Nanobody variants against a heavy metal-binding domain protein

A phenylalanine stands among the strands of this binding site, with a leucine, a glycine and a tyrosine nearby and charged residues around them. The site belongs to our target, a heavy metal-binding domain-containing protein from Limosilactobacillus, and the binder is a 120-residue nanobody. All structures and outcomes here are computed, with nothing measured at the bench.

Target sequence, possibly one domain of the protein: MEAVDEITLTTTEKIPENDYRIIGLVFGTATGEEKASAHEQAIKVLRDKAKRVGADVVVAMRFESTSSIVTAYGTAVKIVK

Starting nanobody: QVQLVESGGGLVQAGGSLRLSCAASGSTLSGYAFGWYRQAPGKQRELVAAIMASGRTFYGDFVKGRFTISRGNAKNTVYLQMNSLSVEDTAVYYCAAFLEFSSDVQQAYWGQGTQVTVSS

Modelled complex:
């Protein structure tokens, strides 16, 4: 199921009632003339990297852009039961 | 294996400045992204600043231009210059290192932390 494979992204460090362990920083970078497409691609790369490191969530996700480069970044975490 | 040792923490009055250092051993800074995280009691550890191997830098929103992360050229050292400190900046500050280019599981290396206390 696609929903099971999708990494949750949040813009805050808090997730409801969950403890988590920080895995590390993850980055997704994309280039292109159309900023909306570059943002979508940066998120896709970010999710792929978060999945490869075994994350459940990327917290405090942000964008940083130049005129030709968009980087999505955040803290990959694993939920602890 | 990478070991990280933070230094430069301490007690400072509001409006003051501190410079934190993170010395890495067992590896060079090449190929690593570094981050400073902080944790106040009862709160989640949060990203303060990050620097990629390329030299690109990123900051948490709460930084608001007050802090600067940098990397020493000839040394395995990462710095965090903290200016205009306020009581809300009181926390243990941790250096963390991440290998950017591995297709395997990325692992964070963490220092022991250095306490920063800002008094009013």

Numbering runs sequentially along each chain, without an antibody scheme. At the start, the nanobody's framework residues Y37, L47 and W110 cover target I22, L25, Y73 and T75. Its CDR2 loop lies over target F27, and CDR3 follows target I23 to L25. Each candidate is made from, and compared with, the working design, meaning the best so far.

The first candidate, S103T in CDR3, ties with the start in silico. Serine and threonine both only graze target R52, so the extra methyl group finds little to do.

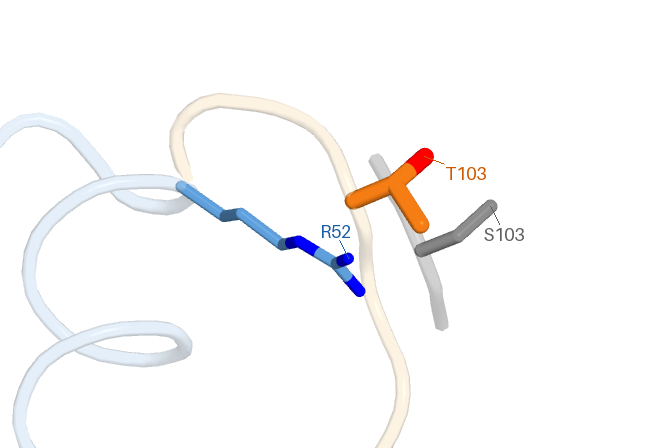
S103T near target R52, with the old side chain gray, the new one orange and target residues blue. These views use one predicted model apiece and draw its polar contacts as dashes; the text counts only contacts that most of the models share.

F98L, also in CDR3, underperforms in silico. The phenylalanine rests against target G24 and L25. The leucine variant cannot be placed reliably on the target, so its contacts offer no explanation, and F98 stays.

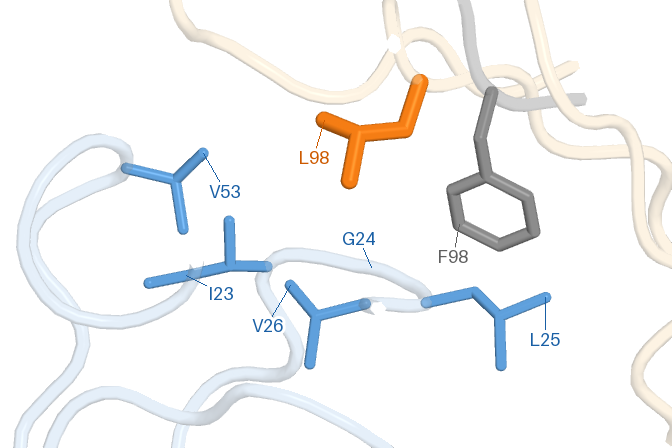
F98L with target I23, G24, L25, V26 and V53.

With A108Y in CDR3, the nanobody outperforms the start by a wide margin in silico. Alanine offers only a backbone hydrogen bond to target I23. Tyrosine spreads across target I23, G24, L25 and V53 and hydrogen bonds to the L25 backbone. Glycine has no side chain, so G24 probably leaves room for a ring between its greasy neighbours. Binder F98 also trades target G24 for F27, and the S102 backbone bonds to target R52. This becomes the working design.

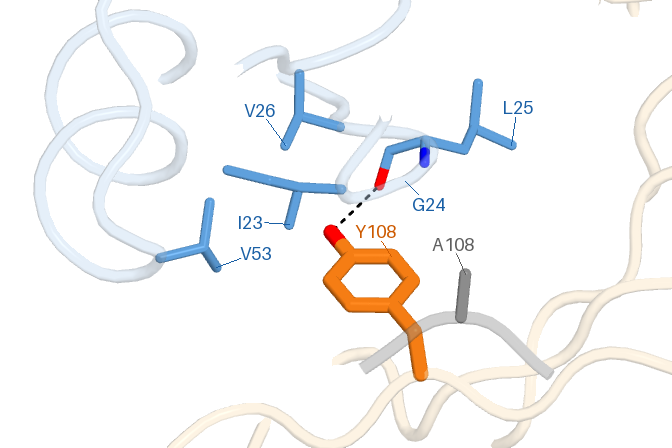
A108Y with target I23 to V26 and V53.

Pairing M52I in CDR2 with F98Y makes no real difference in silico. Isoleucine keeps methionine's contact with target F27, and tyrosine keeps phenylalanine's with target L25 and F27. Both swaps appear to preserve the packing, and neither is kept.

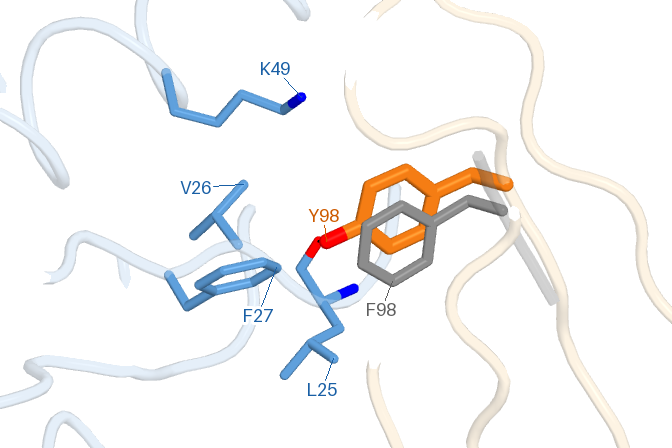
F98Y with target L25, V26, F27 and K49.

The CDR3 pair E100D and Y108N underperforms badly in silico. Aspartate retains the backbone hydrogen bond to target K49 and adds contact with F27. Asparagine, however, merely brushes target I23, giving up the tyrosine's packing and hydrogen bond. That loss is a plausible cause, though the two mutations are not separated.

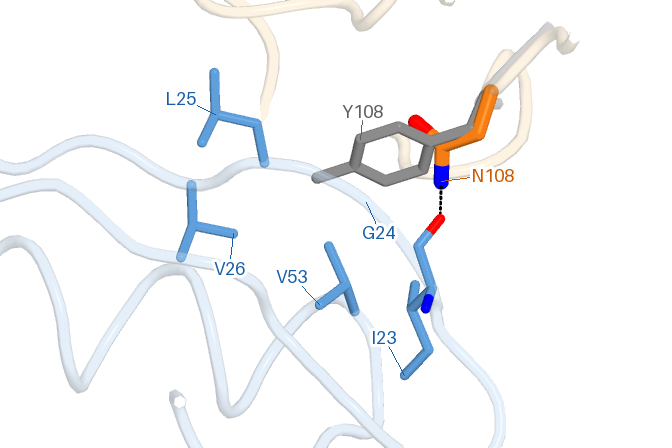
Y108N with target I23 to V26 and V53.

S103D comes out level in silico. Aspartate could in principle pair with target R52, but it only skims that residue, as serine does. The working design is unchanged.

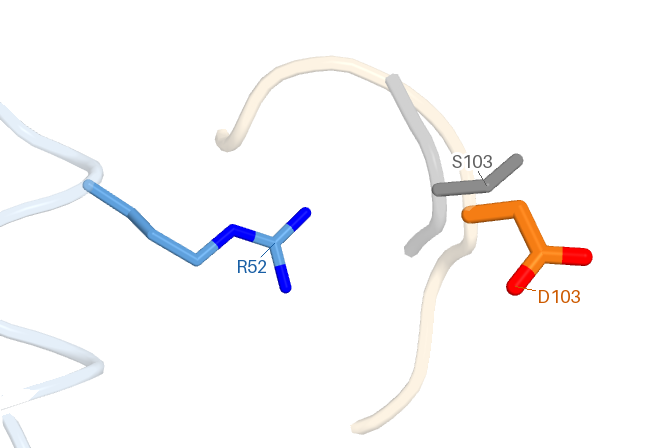
S103D beside target R52.

Combining F58M in CDR2 with Y108W greatly underperforms in silico. Binder F58 lies against target F27, E64, T71 and Y73, whereas methionine reaches only Y73. Tryptophan covers the tyrosine's patch plus target V26, but lacks the hydrogen bond to L25. Either mutation could be costly.

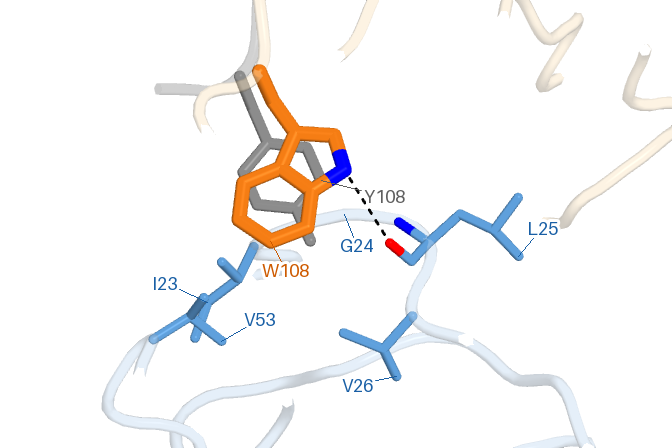
Y108W with target I23 to V26 and V53.

F98I together with S103D outperforms the working design in silico, and both are carried forward. Isoleucine gives up target F27 and only lightly meets L25, while binder A50 now settles against L25. D103 stays at the fringe of target R52, and binder S102 loses its bond to that arginine. Since S103D alone was neutral, the gain probably involves F98I, though the contacts do not clearly explain it.

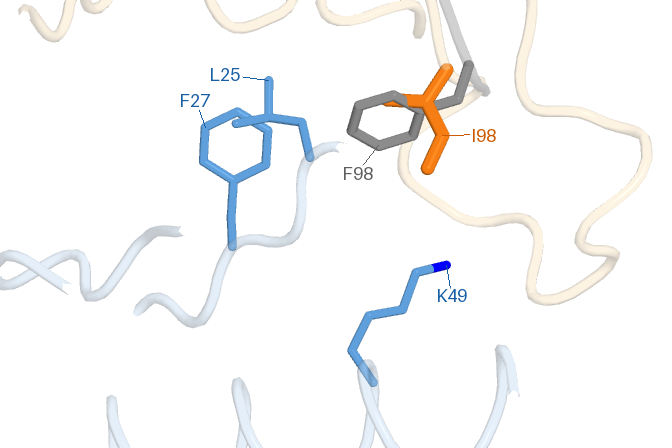
F98I with target L25, F27 and K49.

V105P in CDR3 matches the working design in silico and is set aside. Valine has no lasting contact with the target, and proline just grazes V53 on a target helix.

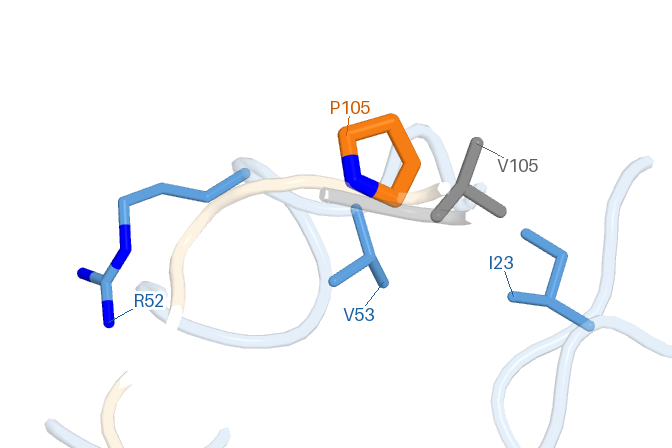
V105P with target I23, R52 and V53.

I98V outperforms in silico and joins the working design. Valine touches target L25 as lightly as isoleucine does, but binder Y37 gains contact with L25, and binder Q44 with target E13. The smaller side chain may let the framework seat more closely. Size cannot be the whole story, since leucine did worse than phenylalanine in the starting design; branching near the backbone, or the presence of Y108, may also matter.

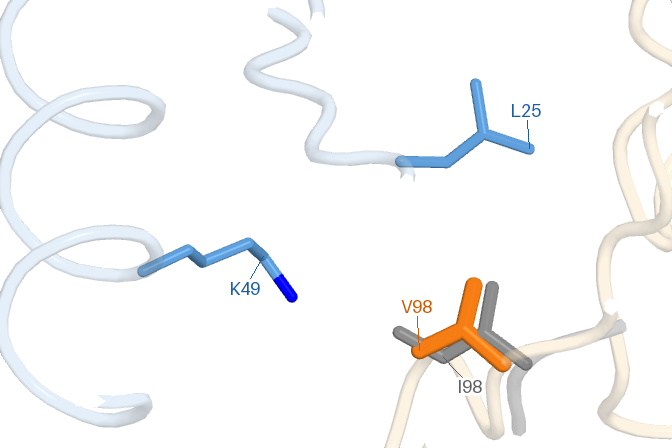
I98V with target L25 and K49.

V105P, now alongside V98, again gives a draw in silico. Proline makes the same faint approach to target V53 where valine has no steady partner, and V105 remains.

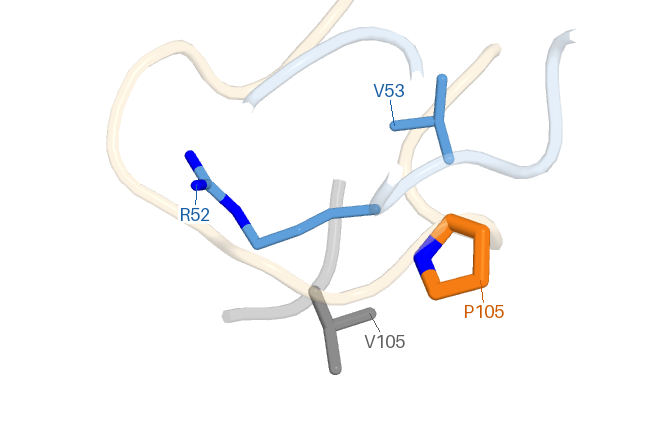
V105P near target R52 and V53, with the old binder laid onto the new pose.

A candidate carrying D104Y and Y108Q in CDR3 underperforms in silico. Neither residue at 104 engages the target steadily. Glutamine keeps target I23, G24 and the hydrogen bond to the L25 backbone, but loses the packing against L25 and V53. This suggests the bond cannot replace the ring, although D104Y may share the blame.

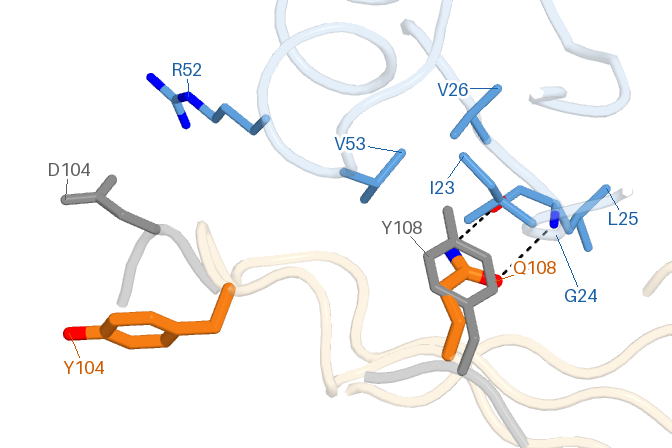
Y108Q and D104Y with target I23 to V26, R52 and V53.

In CDR2, R56L with Y59I performs on a par with the working design in silico. Leucine drops the arginine's hydrogen bonds to target T71 and the E64 backbone, while either residue at 59 only brushes target Y73. Those bonds seem to be worth little, perhaps because water can replace them. Neither mutation is kept.

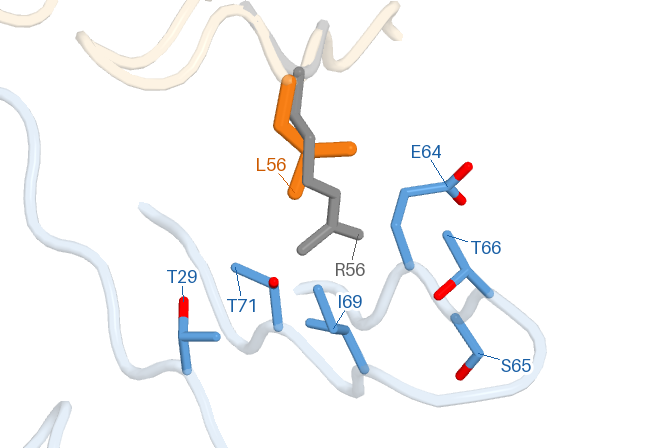
R56L with target T29, E64, S65, T66, I69 and T71.

On its own, Y108W underperforms sharply in silico. Here tryptophan retains the tyrosine's contacts, hydrogen bond included, and adds target V26, so the local contacts do not account for the drop. Elsewhere, binder Y37 loses target L25 and binder Q44 loses target E13, hinting that the bulkier ring disturbs how the framework sits.

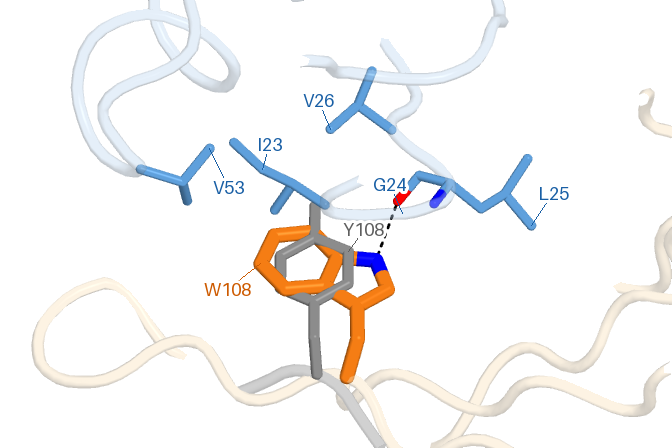
Y108W among target I23, G24, L25, V26 and V53.

F58K leaves the nanobody underperforming by a long way in silico. The ring's contacts with target F27, E64, T71 and Y73 give way to glancing ones with A60 and Y73. The pose shifts, and binder Y37 loses target L25 and T75. A flexible, charged chain seems a poor substitute for a ring among aromatic neighbours.

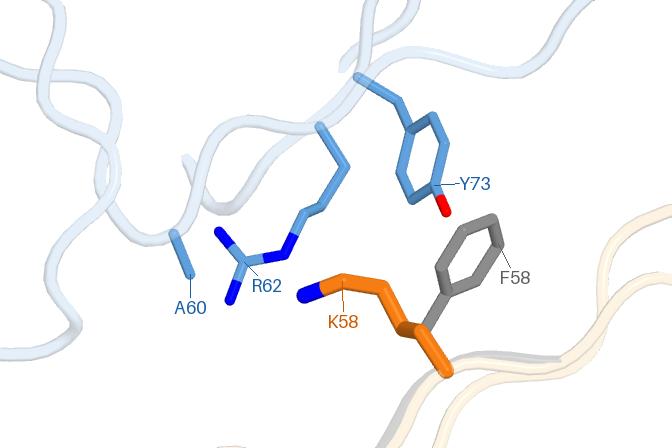
F58K near target A60, R62 and Y73, with the old binder laid onto the new pose.

E100Y underperforms heavily in silico. Tyrosine leans on target F27 and hydrogen bonds to its backbone, but the bond from the binder's backbone to target K49 disappears. The new contacts may come at the price of a less favorable CDR3 position, or of losing a negative charge near that lysine.

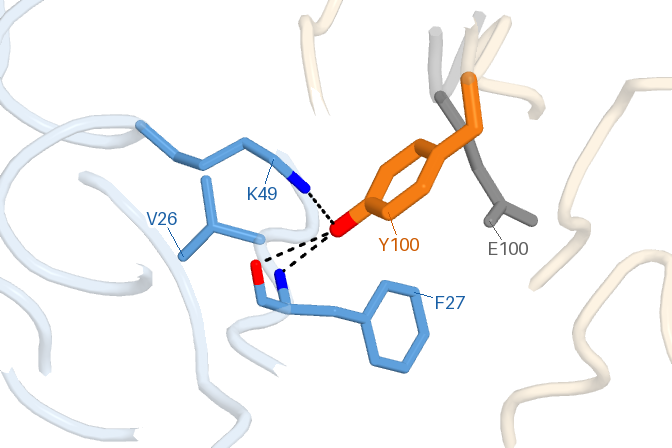
E100Y with target V26, F27 and K49.

Together, F58K and Y108T greatly underperform in silico. The pose moves, and lysine keeps target Y73 but leaves F27, E64 and T71, landing near the similarly charged R62. Threonine holds target G24 and the L25 backbone bond without the tyrosine's wider coverage. A new salt bridge from binder R56 to target E64 evidently does not compensate.

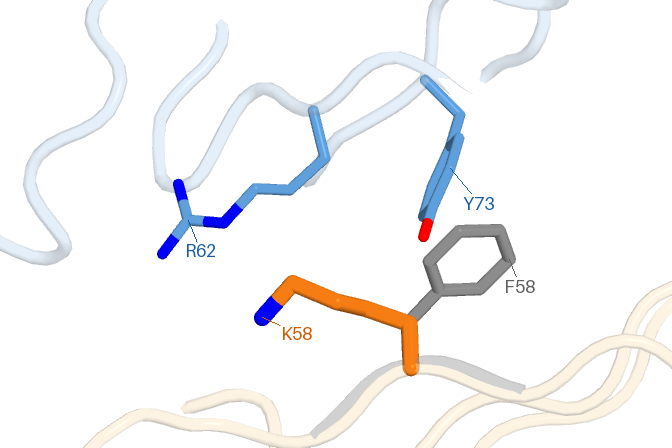
F58K near target R62 and Y73, with the old binder laid onto the new pose.

F58V underperforms by a large margin in silico. Valine still meets target E64 and Y73 but misses F27 and T71, and binder Y37 comes off target L25. Being hydrophobic is apparently not enough here without the ring's reach.

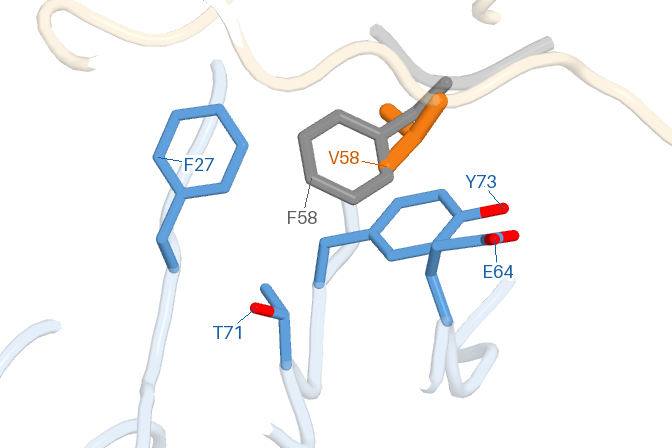
F58V with target F27, E64, T71 and Y73.

The best design overall is the I98V candidate, which differs from the start by F98V, S103D and A108Y. It far outperforms the start in silico, and its interface is predicted with confidence.

Final sequence: QVQLVESGGGLVQAGGSLRLSCAASGSTLSGYAFGWYRQAPGKQRELVAAIMASGRTFYGDFVKGRFTISRGNAKNTVYLQMNSLSVEDTAVYYCAAVLEFSDDVQQYYWGQGTQVTVSS

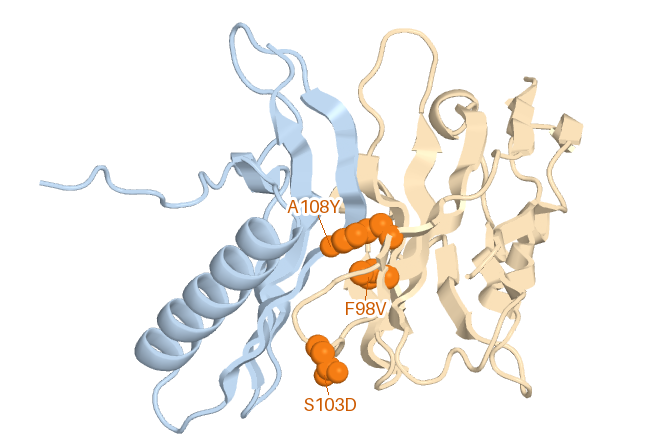
The final complex, with the target pale blue, the binder pale orange and the side chains that differ from the start as orange spheres.

For this target, the predictions favor aromatic side chains at binder positions 58 and 108. Phenylalanine at 58 spans target F27, E64, T71 and Y73. Tyrosine at 108 covers target I23 to L25 and V53 while bonding to the L25 backbone. Alongside them, a small branched valine is preferred at 98, with binder Y37 seated on target L25 and T75. Glutamate is worth keeping at 100, where the backbone bonds to target K49. Binder positions 52, 56, 59, 103 and 105 tolerate the substitutions tried.

The predictions argue against lysine or valine at 58, tyrosine at 100, and alanine or tryptophan at 108. Smaller polar residues at 108 also fare poorly, though they appear only alongside other mutations. Predicted binding here seems to depend more on side chains that fit the surface than on extra bulk or extra hydrogen bonds.